Researcher: The binder covers a surface of the Staphylococcus epidermidis UPF0355 protein SE_2351 made up of helices, a short strand and neighbouring loops.

The target sequence is: MAKITVVNNQDELYKVINQKKSEGYLETELAVISKSKLHLDDLHNSQISLMATSGSFSDRMSRLLTGEDGEETVLSRYDLTDNELEGYKQDILNDKMLVVANSDRSSHDEVEDNNAAYKEVDITHYAAESEGPKA

The starting minibinder, 90 residues long, is: SKELMKKKMKKILKVELPRFLIKVKRFLEKAPVLSKKLKDKLYNLIKKLAKMFKKEYSKKKNPSKTDLQDFVNFEIVVERYLKKVVKENQ

Modelled complex:
């Protein structure tokens, strides 16, 4: 079960991240969700997942194809009630950030099972081009 | 490191994205509620979107972890869209 903490600014973000690490969470078990792309070098150099809900290619395609916003797309990974989803969506839209701590890497739905990249693709496993059906 | 992220993005664009398109094609071919004409239109649309994804991220000099994650998000968007189309044609 994912544990989500809402933070209002960069200082709180680092404070919560450090607290989660002290509680025993690995960086691979942490994610940060924000409306805009974060430009924080130390987070980019870490193993913490960084997810932006707006301004990305996928957000633009989501709006075009389904009318759904990027917040719903990103939050769909987590087993949230409708009330939780709506609350966190509002937090993101109000420029707050979410720190997600999840010791159980998400087991995704059927569509995501058809896509190895969804499980934080281990790119080193794709070194063999012979498995690709095309050139 | 920055070189590792570049290698990961290159692999996404050259390997993972084509593999995803193959999965989409197989999904559509096995969707009996969809006409052949609609299947072709949907595949051509997704192919075009994948080409746009590749174009946007090929331009990125220093891709970030957020950029790599956007491929996963793109796949989710496509899959949710296709599920909706299938459901609407039942």
């Amino acid at each position: 079960m994912a544990k989500i903490t809402v933070v209002n600014n960069q200082d709180e973000l680092y404070k919560v991240i450090n607290q989660k690490k002290s509680e025993g969470y690995l960086e691979t078990e942490l994610a940060v969700i924000s409306k805009s792309k974060l430009h924080l070098d130390d987070l980019h150099n870490s193993q913490i997942s960084l997810m932006a809900t707006s301004g990305s290619f996928s957000d633009r395609m989501s709006r075009l194809l389904t009318g759904e916003d990027g917040e719903e797309t990103v939050l769909s990974r987590y087993d949230l009630t409708d009330n939780e989803l709506e609350g966190y969506k509002q937090d993101i839209l109000n420029d707050k950030m979410l720190v997600v701590a999840n010791s159980d890497r998400s087991s995704h739905d059927e569509v995501e099972d058809n896509n190895a990249a969804y499980k934080e693709v281990d790119i080193t496993h794709y070194a063999a081009e012979s498995e690709g059906p095309k050139a | 490191s920055k070189e590792l992220m570049k290698k990961k993005m290159k692999k996404i664009l050259k390997v993972e994205l084509p593999r995803f398109l193959i999965k989409v094609k197989r999904f559509l071919e096995k969707a009996p509620v969809l006409s052949k004409k609609l299947k072709d239109k949907l595949y051509n649309l997704i192919k075009k979107l994948a080409k746009m994804f590749k174009k946007e991220y090929s331009k990125k000099k220093n891709p970030s972890k957020t950029d790599l994650q956007d491929f996963v998000n793109f796949e989710i968007v496509v899959e949710r869209y296709l599920k909706k189309v299938v459901k609407e044609n039942q």

How do they meet?

Modeller: The binder's second helix lies against target Phe57, Met61 and Leu65, while its third runs from the target's strand across the helices. Every structure and outcome here comes from computation, not from measurement.

Researcher: What would you expect K23I, F53K and K65G together to do to binding?

Modeller: Weaken it, so the start remains the working design. Binder Phe53 rests on target Phe57, binder Lys65 hydrogen-bonds to the target backbone at Ser46 and Ile48, and binder Lys23 has no steady partner. The mutant cannot be placed reliably, and no single mutation can be blamed.

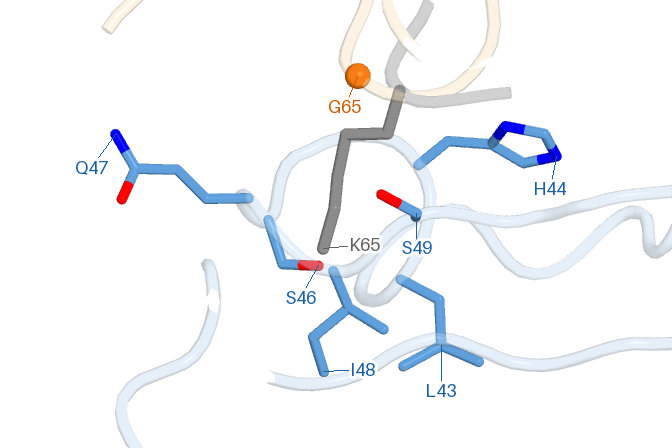
K65G near target His44, Ser46 and Ile48, with the old side chain gray, the new one orange and target residues blue. In every panel, a dashed line is a polar contact in that particular model; the discussion ignores those that don't recur across predictions.

Researcher: What do K8L, M52Q and N73D do to affinity?

Modeller: They probably lower the predicted affinity and are dropped. Binder Lys8 makes no steady contact, but binder Met52 touches target Phe57 and binder Asn73 hydrogen-bonds to target Arg77. Disturbing either contact might matter, though the new pose is too uncertain to tell.

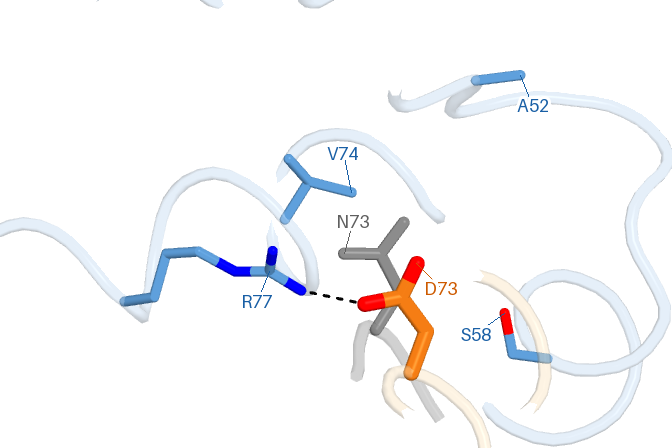
N73D with target Ala52, Ser58, Val74 and Arg77.

Researcher: True or false: F53I, K65V and E79S together change binding very little.

Modeller: False; predicted binding deteriorates, and the working design stands. The binder gives up the Phe53 ring and the Lys65 amine, both of which meet the target, whereas its Glu79 has no regular partner. No dependable pose emerges to separate the effects.

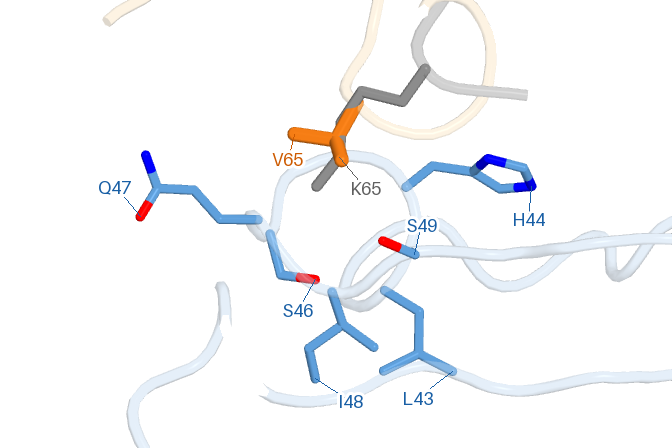
K65V beside the target stretch from Leu43 to Ser49.

Researcher: Does the mutant with K23N, K65V and V77L bind more tightly than the working design?

Modeller: No, less tightly in the prediction, so it is discarded. Binder Val77 nestles against target Ser58, Met61 and Ser62, where leucine might be crowded. However, binder Lys65 is also replaced, and the mutant's placement is unclear.

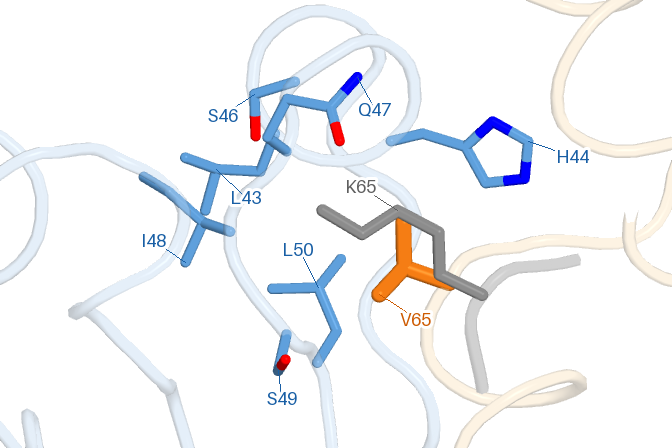
K65V with target His44, Ser46, Ile48 and Leu50.

Researcher: What would you expect from T66K alone?

Modeller: Weaker predicted binding, so threonine stays. Binder Thr66, early in the third helix, touches target Lys37 and Ala52 and hydrogen-bonds to the backbone of target Leu50. The mutant has no convincing pose; plausibly its lysine loses that bond and repels target Lys37.

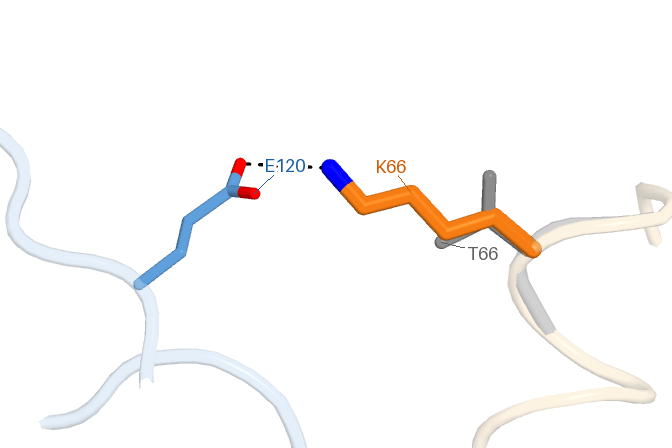
T66K with target Glu120, the old binder laid onto the new pose.

Researcher: What does D70Q do to affinity?

Modeller: It lowers the computed affinity and is not kept. Binder Asp70 hydrogen-bonds to target Ser56 and Ser58 and to the target backbone at Phe57 and Ser58. A short, negative side chain suits the start of a helix like this, and longer, neutral glutamine presumably fits less well, though its position is unresolved.

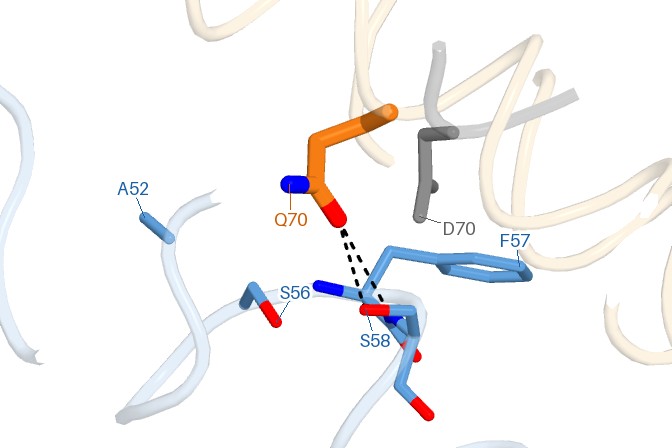
D70Q with target Ala52, Ser56, Phe57 and Ser58.

Researcher: True or false: V72I changes binding very little.

Modeller: True, as modelled, so valine stays. Binder Val72 touches target Tyr118, and isoleucine also reaches target Ala117 and Val121. The pose shifts, bringing binder Lys8 and Ile12 against that tyrosine but binder Lys11 near target Lys119, where repulsion may offset the gains.

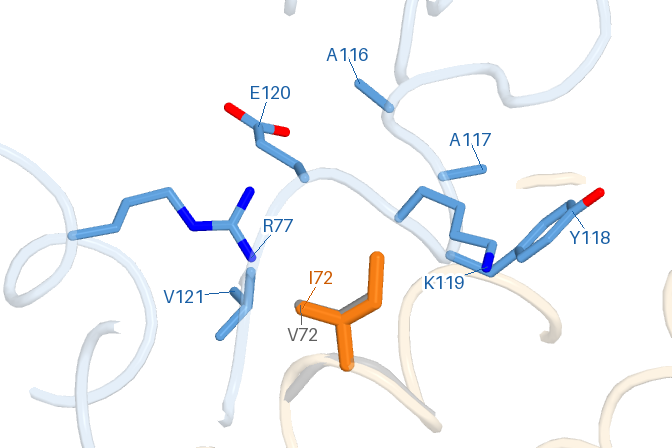
V72I with target Ala117, Tyr118 and Val121, the old binder overlaid on the new pose.

Researcher: Do M5Q, E75Y and V77K make the binder hold more tightly?

Modeller: No, predicted binding is weaker, and none is retained. Binder Met5 and Glu75 have little or no target contact. Putting a charge in the snug site of binder Val77 is a plausible cause, but it is not isolated and the mutant's pose is unreliable.

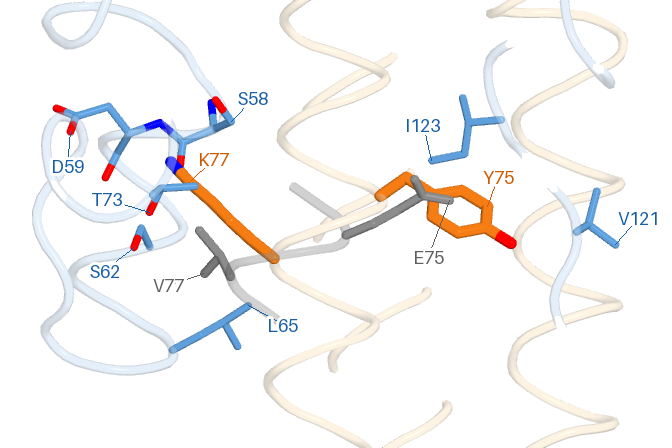
V77K and E75Y with target Ser58, Ser62, Leu65 and Val121.

Researcher: What should V72F do to binding strength, if anything?

Modeller: Probably nothing, by the prediction, so it is not adopted. Where the binder's valine rests on target Tyr118, phenylalanine only grazes target Arg77 and Glu112. The binder shifts and gains contacts with target Asn115, Ala116 and Glu120, suggesting an adaptable part of the interface.

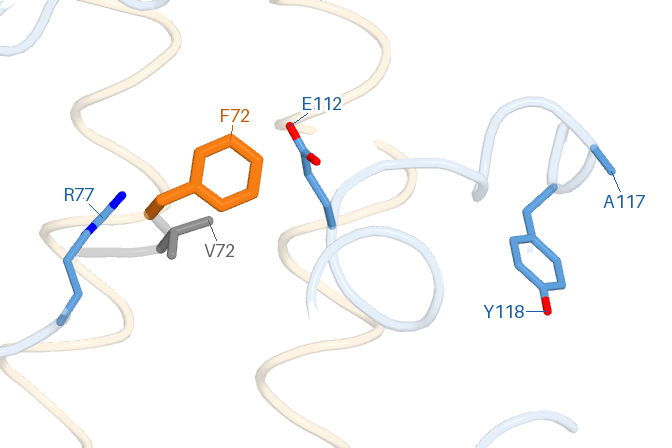
V72F with target Arg77, Glu112, Ala117 and Tyr118.

Researcher: What does E79K do to affinity?

Modeller: It raises predicted affinity slightly and joins the working design. Neither side chain contacts the target steadily, but the pose shifts and binder Lys84 gains a hydrogen bond to the backbone of target Thr66. The benefit may therefore be indirect.

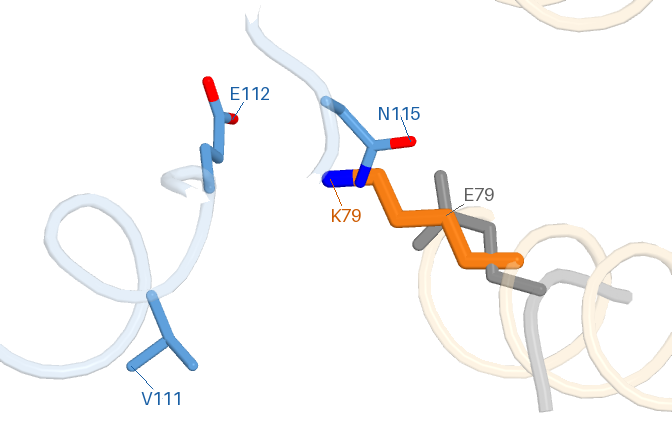
E79K with target Val111, Glu112 and Asn115.

Researcher: True or false: D70G makes little difference to this working design.

Modeller: False; modelled binding deteriorates sharply, so aspartate stays. Glycine has no side chain to bond with target Ser56, Phe57 and Ser58, and it may also loosen the binder's third helix. The mutant finds no trustworthy placement.

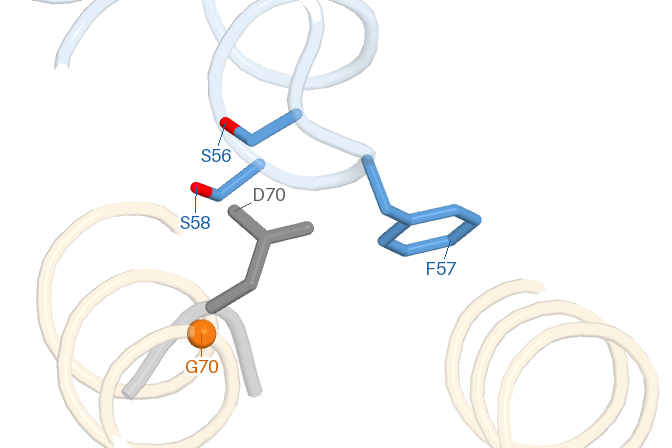
D70G with target Ser56, Phe57 and Ser58.

Researcher: Does the E56Q mutant bind more tightly?

Modeller: No, about as tightly in the prediction, so glutamate remains. Binder Glu56 lies on target Phe57 and forms a salt bridge with target Arg60. Glutamine keeps the packing and hydrogen-bonds to that arginine, while a shifted pose brings binder Glu16 and Arg19 to target Asn115. The charge appears dispensable.

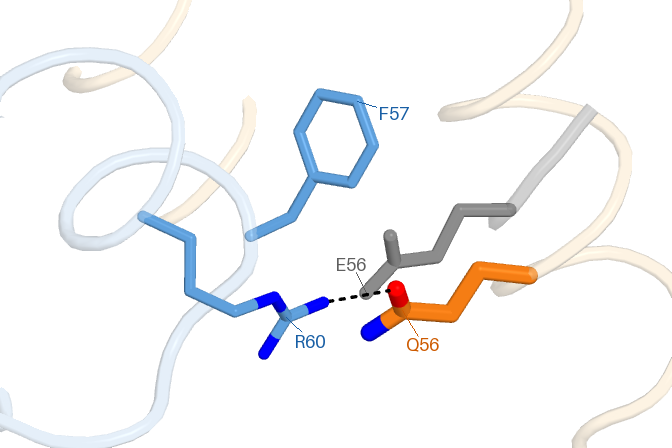
E56Q with target Phe57 and Arg60.

Researcher: What would you expect K65V to do by itself?

Modeller: Weaken predicted binding, so lysine stays. Binder Lys65 now lies along target Gln47 and still bonds to the target backbone at Ser46 and Ile48. The new pose is uncertain, but valine, like glycine, has neither the reach nor the amine, which may also help explain the earlier mutants lacking this lysine.

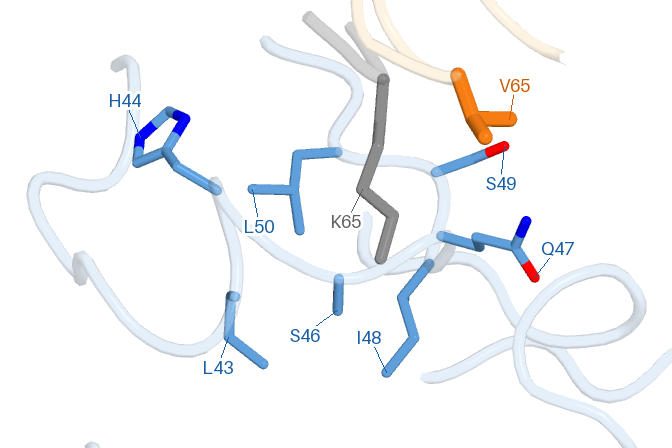
K65V with target Ser46, Gln47, Ile48 and Leu50.

Researcher: What does T66E do to affinity?

Modeller: It greatly raises predicted affinity and is carried forward. The binder's threonine bonds to the backbone of target Leu50 and touches target Ala52. Glutamate instead bonds to the backbone of target Leu38 and lies against target Lys37, Leu50, Met51 and Ala52. Binder Asp70 and Phe74 also gain backbone hydrogen bonds to target Ser58. Since lysine fares worse here, negative charge near target Lys37 probably helps.

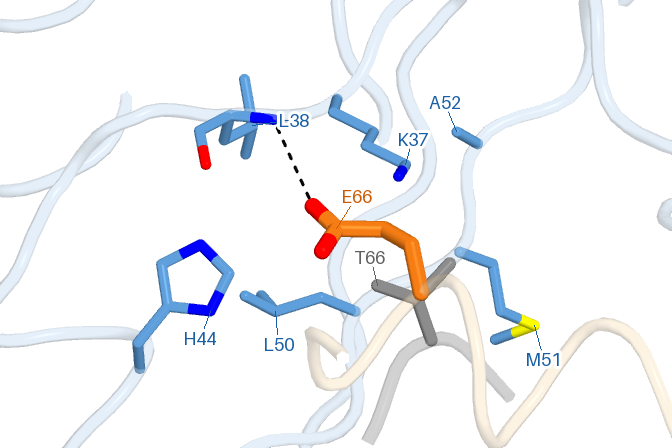
T66E with target Lys37, Leu38, Leu50, Met51 and Ala52.

Researcher: True or false: S64D, V72I and E75Q together change binding very little.

Modeller: False; computed binding improves, and all three enter the working design. Binder Ser64, in a loop, only brushes target Lys37 and His44, whereas aspartate presses against both and forms a salt bridge with the lysine. Binder Ile72 keeps target Arg77 but loses target Val111, binder position 75 stays peripheral, and binder Lys79 loses a contact with target Asp122. The salt bridge is a plausible explanation, but no mutant isolates it.

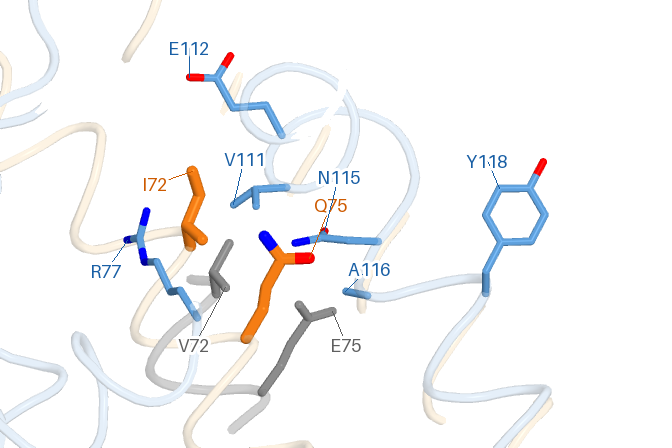
V72I and E75Q with target Arg77, Val111, Glu112 and Tyr118.

Researcher: Does the Q69N mutant bind more tightly?

Modeller: No, less tightly as modelled, so glutamine stays. Binder Gln69 touches target Met51 and hydrogen-bonds to target Arg77. Shorter asparagine keeps the methionine contact but bonds to target Ser49 and Leu50 instead, and binder Ile72 and Asn73 lose packing. Losing the link to the arginine seems to outweigh new contacts from binder Lys23 and Lys30.

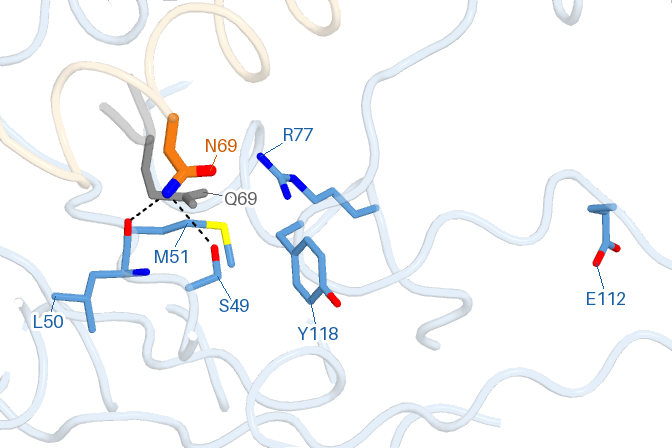
Q69N with target Ser49, Leu50, Met51 and Arg77.

Researcher: What would you expect A31V to do to binding?

Modeller: No meaningful change is predicted, so alanine stays. Binder Ala31 sits in a loop with no steady target contact, and valine merely skims target Ala127. Binder Ile72 gains contact with target Lys119, apparently to little effect.

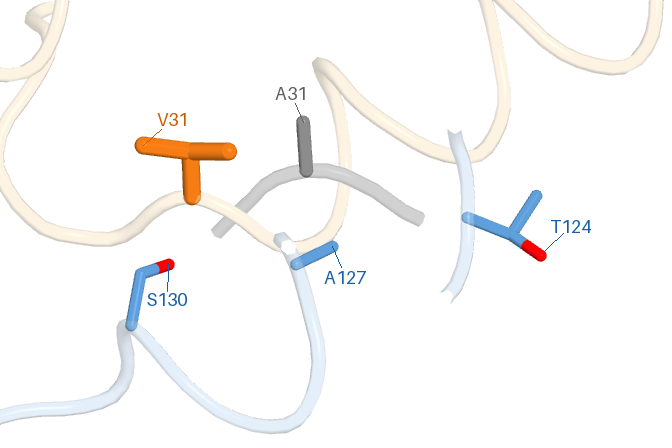
A31V with target Thr124, Ala127 and Ser130.

Researcher: Which design comes out best overall?

Modeller: The one carrying S64D, T66E, V72I, E75Q and E79K. It is predicted to bind far better than the start, with a confidently modelled interface.

Its sequence is: SKELMKKKMKKILKVELPRFLIKVKRFLEKAPVLSKKLKDKLYNLIKKLAKMFKKEYSKKKNPDKEDLQDFINFQIVVKRYLKKVVKENQ

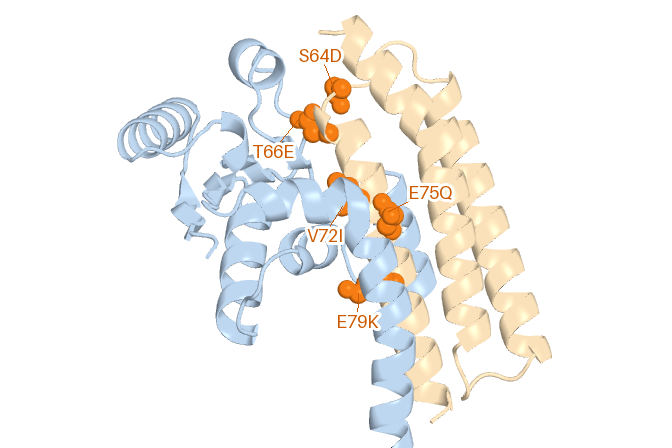
The final complex, with the target pale blue, the binder pale orange and side chains that differ from the start as orange spheres.

Researcher: What does this target want from a binder?

Modeller: The predictions favor precise polar contacts around the beginning of the binder's third helix. Binder Lys65 reaches the backbone of a target loop, binder Glu66 sits by target Lys37, binder Gln69 spans to target Arg77, and binder Asp70 caps the target helix beginning at Phe57. Binder Asp64 and Asp67 add negative charge beside target Lys37, though neither is tested alone.

Hydrophobic packing accompanies this: binder Met52, Phe53 and Phe74 surround target Phe57, while binder Leu49, Val77 and Tyr81 cover the patch around target Met61 and Leu65. The case for keeping these rests on contacts and combined mutations. Binder positions 31, 56 and 72 tolerate the substitutions tried, and lysine is slightly favored at 79. On the binder, the predictions argue against valine at 65, a positive charge at 66, a shorter amide at 69 and the loss of aspartate at 70.